# Fitting a minibinder to an actinomycete acetyltransferase

A tryptophan, set in a helix and flanked by aspartates, is the most distinctive residue of this site. The target is a predicted acetyltransferase from Actinomycetes, possibly a single domain of it, and the binder is a helical minibinder of 70 residues.

Target sequence: MIALVLPAHDRRDSWLESVREFAGATLHGYATFGFEADALADSATFDRWLAREVAQRTEGQDGFVPATVFWIVDDAAPERVLGSIHLRHELNDWLLADGGHVGYGIRPSARGRGVATAALALVIDEARVMGIDRLLLICDADNPASRATIVAAGGELEDVRGAYERYWIRLT

Starting binder: MSLEERLREVVERFIEEKYVDHVLLLIEIVRKMKPSNEFIAEMVYYKAKKYGVSSKDAKKLKEEVLEALN

The two are predicted to dock like this:
């Protein structure tokens, strides 16, 4: 069964391996704004990133909103990080235009097995507990895998803005 | 030349045409949140890297955006 866990040191090495698997491709849902992907292997840099993400669960600062990053695991091998999903607890004008409530990325070796769909369902449950009524998901119009995941979760297209499609998932 | 025109000329040199208007919209939106100019430039750097711009060119784009804002 797919599960979400909060970032911690016990899975740091597996998470770093997942980052390297992307090989410079975009780390959607990894919450690494302001950090170089290759610098996160440095212990002090990882500690700063982790401290920021822990603090952000309850408090947004400097234009950021409260948000929670989760690591995605399978209960059958729970030490292995399969990817990351990032839940913003609310939207500001930036997130309304770019990013939405949820971003996610699955390590290449774990793709094609329904991991993203399962992780999104779990984060929807988290959002319901937080009292969020609907989630905005935005995908690039030329990203059919992301579109399929959003639609399978009940996403309804609101509009297309430039290269992006915007979907709402109602939670109530 | 207006700030908007200067930013467009900078962004166009680094960002794929189909994303230029989006990046400029994000700069406009984020500027209204009144962050530091460094924060705005960092956001542009982040978006450039997501669009596949090399780290070297994304850093140069960040610097030129910051110069235009200052």
């Amino acid at each position: 069964m797919i599960a979400l866990v909060l970032p911690a040191h016990d899975r740091r090495d597996s998470w770093l391996e997942s980052v390297r698997e992307f090989a410079g491709a975009t780390l959607h849902g990894y919450a690494t704004f302001g950090f170089e992907a290759d610098a996160l292997a440095d212990s002090a840099t990882f500690d700063r990133w982790l401290a920021r993400e822990v603090a952000q669960r309850t408090e947004g600062q400097d234009g950021f909103v409260p948000a929670t990053v989760f690591w995605i695991v399978d209960d059958a091998a729970p030490e292995r990080v399969l990817g990351s999903i990032h839940l913003r607890h609310e939207l500001n004008d930036w997130l309304l235009a770019d990013g939405g409530h949820v971003g996610y990325g699955i390590r290449p070796s774990a793709r094609g097995r329904g991991v993203a769909t399962a992780a999104l369902a779990l984060v929807i449950d988290e959002a319901r507990v937080m009292g969020i009524d609907r989630l905005l998901l935005i995908c690039d119009a030329d990203n059919p895998a992301s579109r399929a995941t959003i639609v399978a979760a009940g996403g309804e297209l609101e509009d297309v803005r430039g290269a992006y499609e915007r979907y709402w998932i109602r939670l109530t | 030349m207006s700030l908007e025109e200067r930013l467009r000329e900078v962004v166009e040199r680094f960002i794929e045409e189909k994303y230029v208007d989006h990046v400029l919209l994000l700069i406009e939106i984020v500027r209204k949140m009144k962050p530091s100019n460094e924060f705005i430039a960092e956001m542009v750097y982040y978006k450039a890297k997501k669009y596949g711009v090399s780290s070297k060119d994304a850093k140069k784009l960040k610097e030129e955006v910051l110069e235009a804002l200052n």

All structures and outcomes here come from a prediction model rather than from measurement, so real binding may differ.

At the start, binder helix 2 lies along target W94, D98 and Y164, while helix 3 also reaches target F33, E36 and F64. Each round applies one or more swaps to the baseline, the best design so far. Target residues are always labelled as such, and all others belong to the binder.

## Round 1: I29→R

I29, on helix 2, rests against target D93 and W94. With arginine there, the design is predicted to bind far worse. R29 trades target W94 for target A97 and comes close to target R161, so lost nonpolar contact and charge repulsion are likely causes.

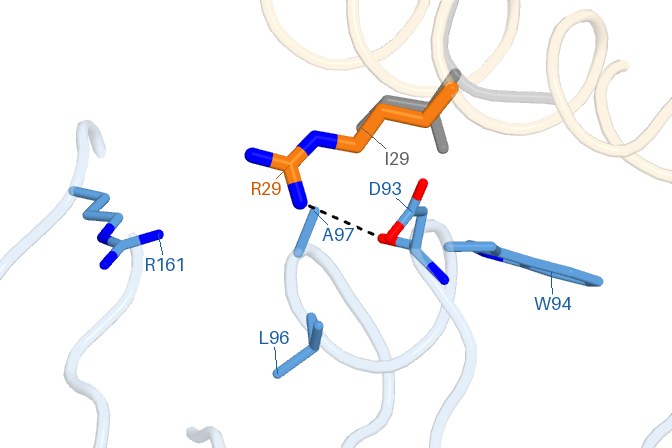
I29→R, with the old side chain in gray, the new one in orange, and target D93, W94, A97 and R161 in blue. Dashes in these pictures mark polar contacts in a single prediction; the text goes by what most predictions agree on, which may be fewer bonds.

## Round 2: F39→L, M43→K, K47→A

On helix 3, F39 and M43 both touch target F33 and W94, F39 also meets target F64, and K47 forms a salt bridge with target D98. The trio is expected to reduce affinity sharply. The binder can no longer be placed reliably, perhaps because a charge enters an aromatic patch, though no single swap can be blamed.

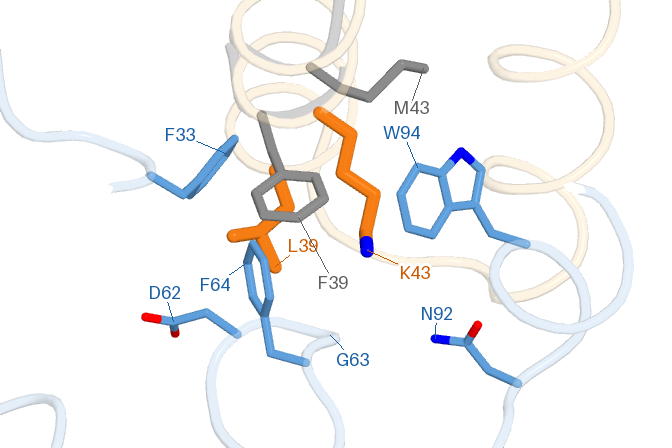
F39→L and M43→K beside target F33, F64 and W94.

## Round 3: H22→F

H22, on helix 2, hydrogen-bonds to target D98 and leans on target Y164. Phenylalanine is predicted to boost binding and joins the baseline. It touches both neighbours without the hydrogen bond, suggesting that a nonpolar ring suits this spot. Elsewhere, M33 gains target N92 and W94, and S36 bonds to target D62, while K18 and Y19 lose contacts.

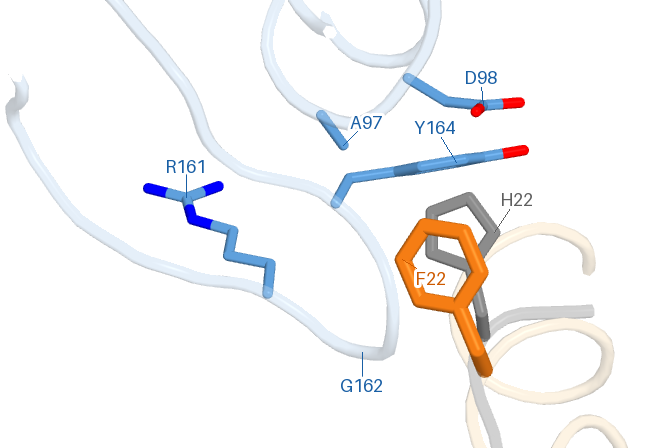
H22→F beside target D98 and Y164.

## Round 4: Y46→Q

Y46, on helix 3, lies against target F33. The glutamine variant is a better predicted binder and becomes the baseline. Q46 keeps that contact, and M33 picks up target G63. A slimmer side chain may fit more easily, but the contacts offer no clear explanation.

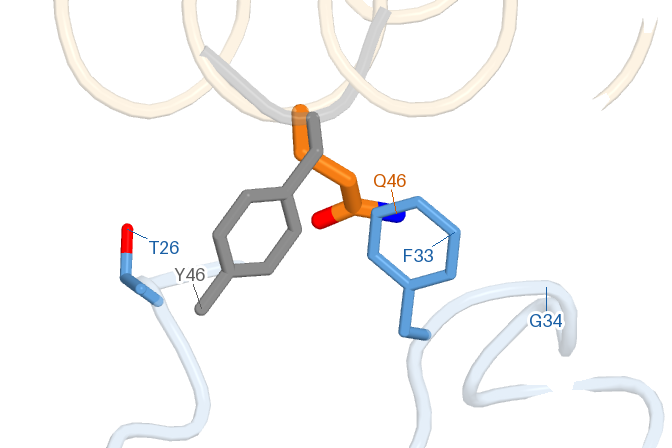
Y46→Q with target T26, F33 and G34.

## Round 5: F22→H, I29→L, E42→K

F22 touches target D98 and Y164, I29 meets target D93, and E42, on helix 3, contacts target F33 and hydrogen-bonds to the backbone of target G34. The result is a much poorer predicted binder. H22 regains its hydrogen bond and L29 stays on target D93, but K42 loses target G34. That loss and the reversal of round 3 may both contribute.

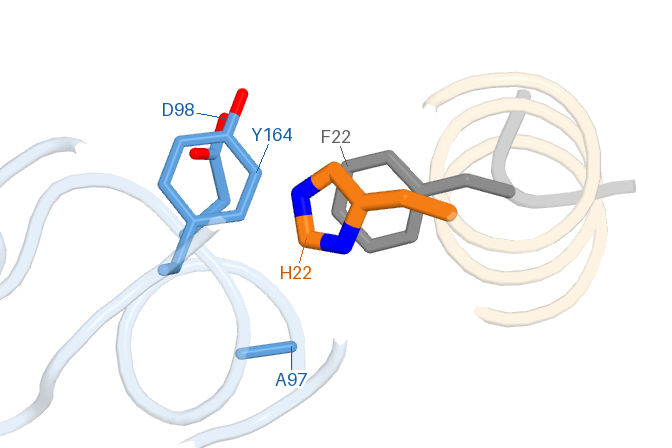
F22→H near target A97, D98 and Y164.

## Round 6: K50→E

K50, on helix 3, forms a salt bridge with target D140. Reversing its charge leaves predicted binding about the same, and lysine stays. E50 only grazes target T26 and H28, so the bridge seems to be worth little.

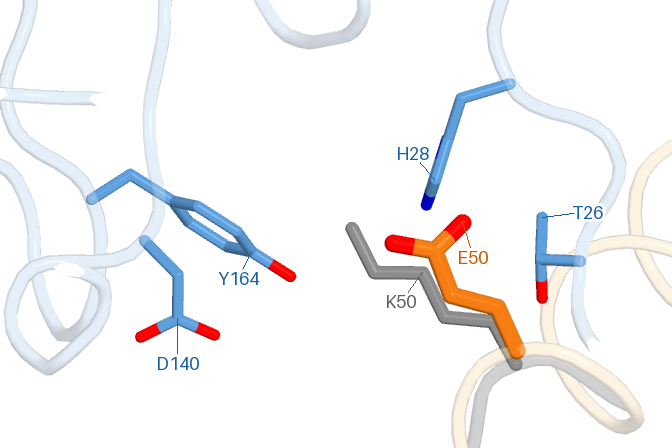
K50→E among target T26, H28 and D140.

## Round 7: L26→R, K47→R, Y51→R

L26 on helix 2 and K47 on helix 3 both contact target D98, while K47 and Y51 hydrogen-bond to target Y164. Three arginines are predicted to diminish binding greatly. No dependable arrangement of the complex emerges. Crowding of long, positive side chains is a plausible cause, but their effects cannot be separated.

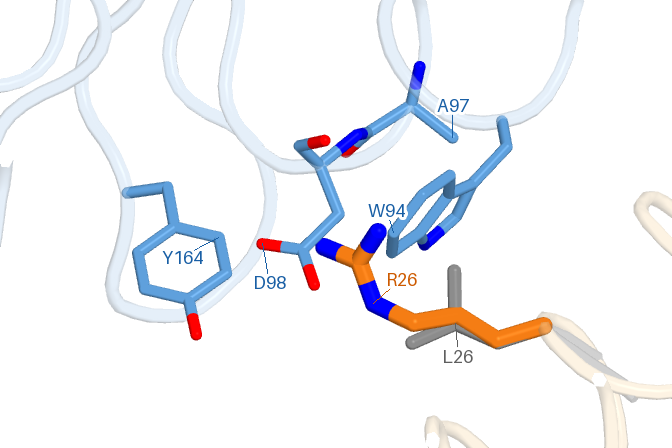
L26→R, overlaid on the baseline's pose, with target W94, D98 and Y164.

## Round 8: F39→M

F39 nestles among target F33, D62, G63, F64 and W94. This swap alone is expected to reduce affinity steeply. M39 keeps all those neighbours except target G63, which suggests that a flexible chain cannot replace a flat, rigid ring among aromatic partners.

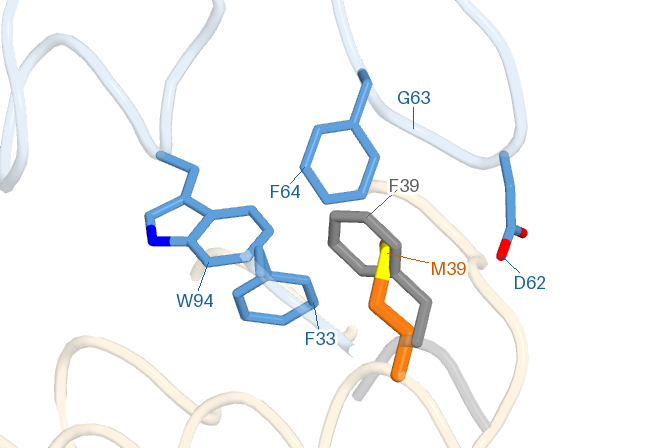
F39→M amid target F33, F64 and W94.

## Round 9: K59→R

K59, on helix 4, has no lasting contact with the target. Expected affinity is essentially unchanged with arginine, and the baseline stands. R59 does form a salt bridge with target E36, but competition from water probably limits its value.

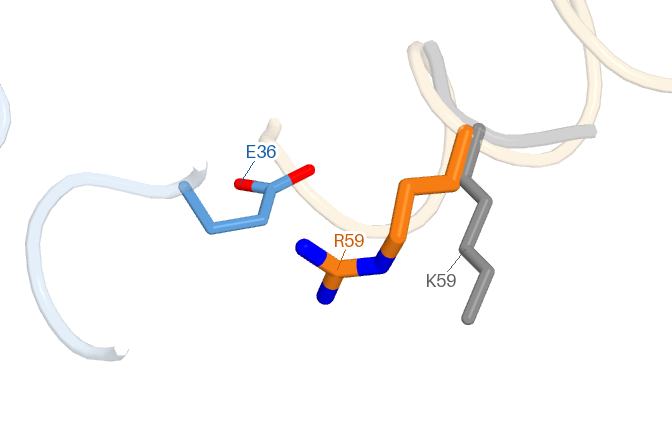
K59→R with target E36.

## Round 10: K50→H

Histidine now replaces the lysine paired with target D140. The variant is predicted to bind about as well as the baseline and is not kept. H50 hydrogen-bonds to the same aspartate. Taken with round 6, this implies that charge matters little here.

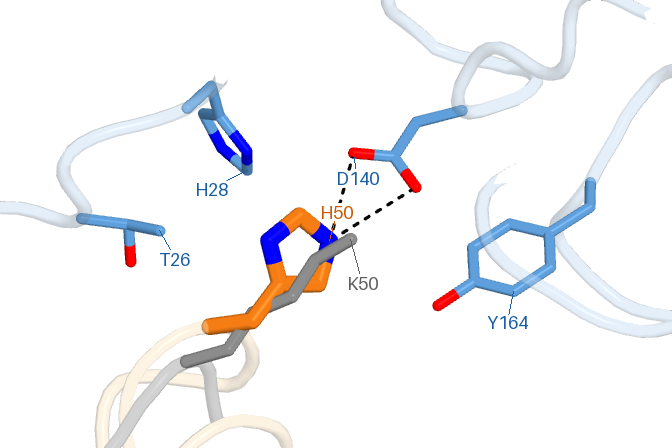
K50→H near target H28 and D140.

## Round 11: K49→R

K49, on helix 3, only brushes target E36. Arginine makes no appreciable difference to predicted binding, so the baseline is unchanged. R49 hydrogen-bonds to the backbone of target G24, a gain perhaps offset by the cost of holding a flexible side chain still.

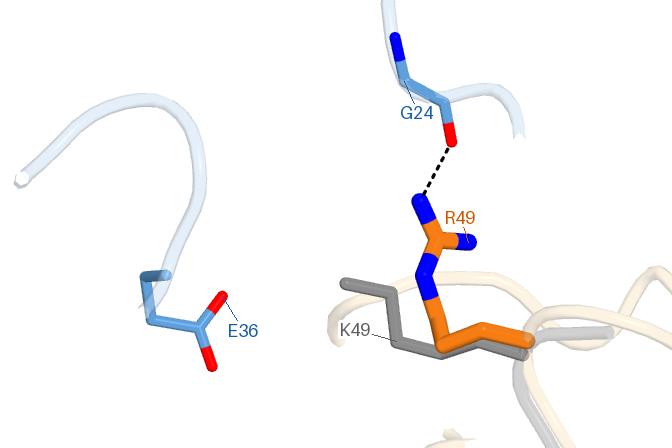
K49→R with target G24 and E36.

## Round 12: F22→L

F22 sits against target D98 and Y164. The leucine version is predicted to bind worse. L22 keeps only target Y164, so the ring's size and shape probably count as well as its nonpolar character.

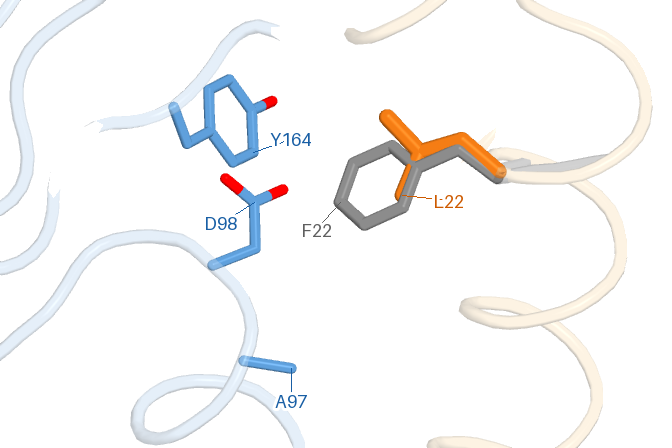
F22→L next to target D98 and Y164.

## Round 13: L26→I, E42→D, K47→N

L26 touches target D98, E42 lies along target F33 and G34, and K47 links target D98 and Y164. Together these swaps give a far poorer predicted binder. Its placement is too uncertain for contacts to be read. Shorter reach at positions 42 and 47, or altered branching at 26, could be responsible.

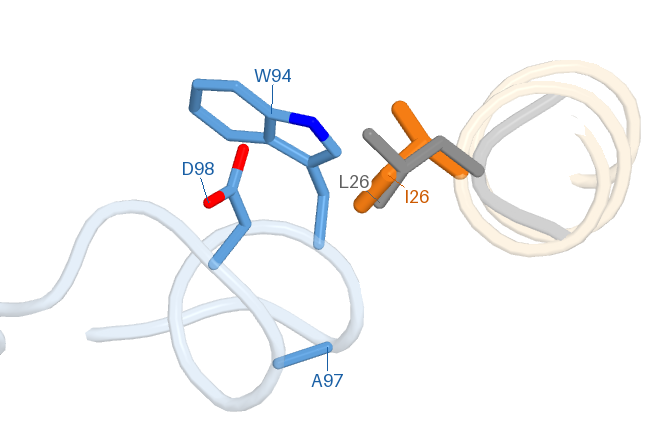
L26→I by target W94, A97 and D98.

## Round 14: S36→A, E42→I, Y45→F

Each old residue makes a hydrogen bond: loop residue S36 to target D62, E42 to target G34, and Y45, on helix 3, to target E36. The combination is predicted to diminish binding severely. A36 and F45 lose steady contact, while I42 touches target F33 and G34 without the bond. Removing these polar links together is the likely cost.

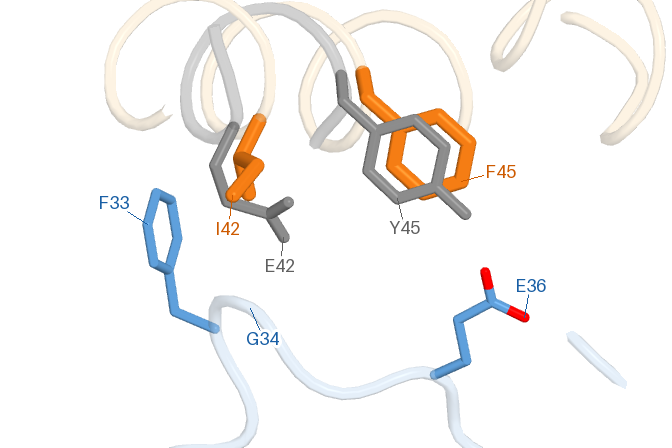
E42→I and Y45→F with target F33, G34 and E36.

## Round 15: L26→N

L26, the leucine against target D98, now changes alone. Asparagine is expected to reduce affinity by a wide margin. Although N26 hydrogen-bonds to target W94, that apparently does not repay the loss of leucine's nonpolar bulk.

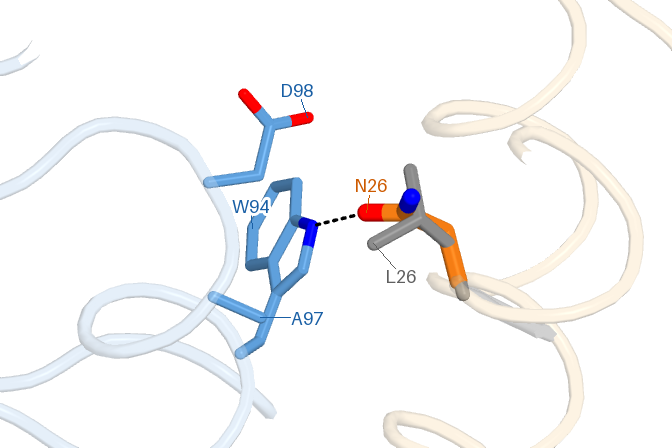
L26→N beside target W94 and D98.

## Round 16: V30→T, P35→A, K49→R

V30, on helix 2, contacts target W94, loop residue P35 meets target D62, and K49 skims target E36. The set is expected to enhance affinity, and all three swaps enter the baseline. T30 stays on target W94, while A35 and R49 make only glancing contact. I29 gains target W94 and M33 gains target D93, hinting that helix 2 seats better. K49→R was neutral alone, so the other swaps may matter more, but neither is isolated.

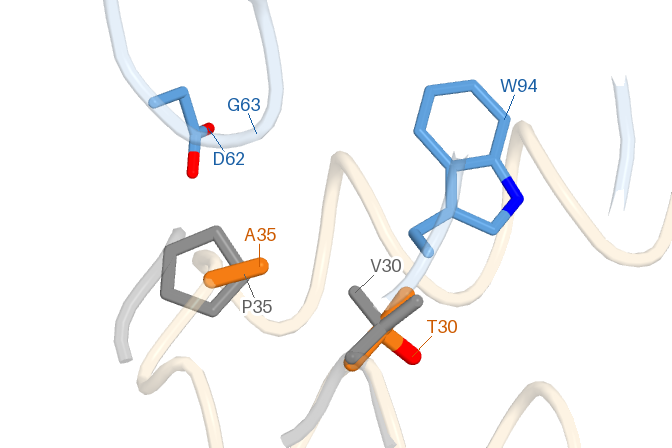
P35→A and V30→T with target D62, G63 and W94.

## Round 17: T30→F

T30 abuts target W94. With phenylalanine, the design is predicted to bind much worse, and threonine stays. F30 still touches the tryptophan, but M33 loses target D93 and W94, and S36 loses its backbone hydrogen bond to target D62. The large ring probably wedges this end of the helix away.

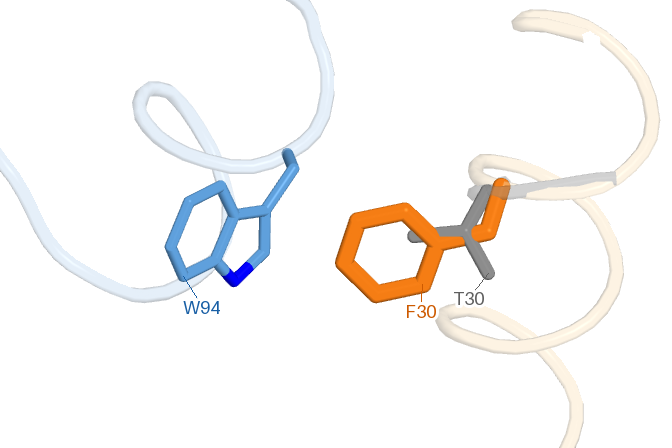
T30→F against target W94.

## The best design

The round 16 design is the best overall and is predicted to bind far better than the start, with a confidently modelled interface. It carries H22→F, V30→T, P35→A, Y46→Q and K49→R.

Final binder: MSLEERLREVVERFIEEKYVDFVLLLIEITRKMKASNEFIAEMVYQKARKYGVSSKDAKKLKEEVLEALN

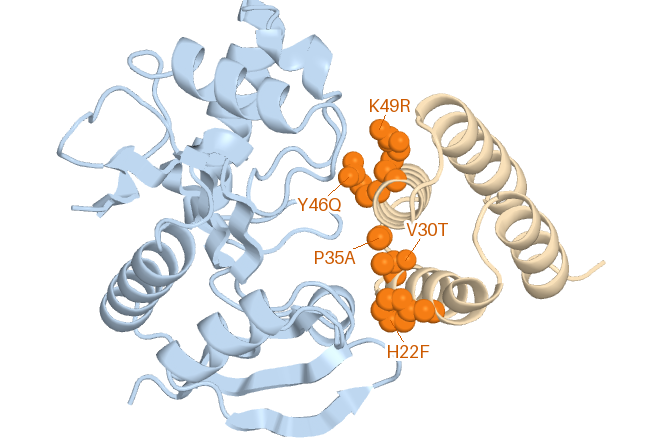
The final complex, with the target in pale blue, the binder in pale orange, and side chains that differ from the start as orange spheres.

## What this target wants

The predictions favor a well-fitted nonpolar core: phenylalanine at 39 among target F33, F64 and W94, phenylalanine at 22 against target D98 and Y164, and leucine at 26. Around target W94, the favored design places I29, M33, M43 and a small residue at 30. Beside target F33, glutamine is preferred to tyrosine at 46.

Polar links from S36, E42, K47 and Y51 surround this core and seem worth keeping, although they were changed only in groups. Positions 49, 50 and 59 tolerate the swaps tried, and new polar contacts there bring no clear predicted gain on their own.

The predictions disfavor arginine at 29 near target R161, asparagine at 26, a bulky ring at 30, and giving up the aromatic ring at 22 or 39.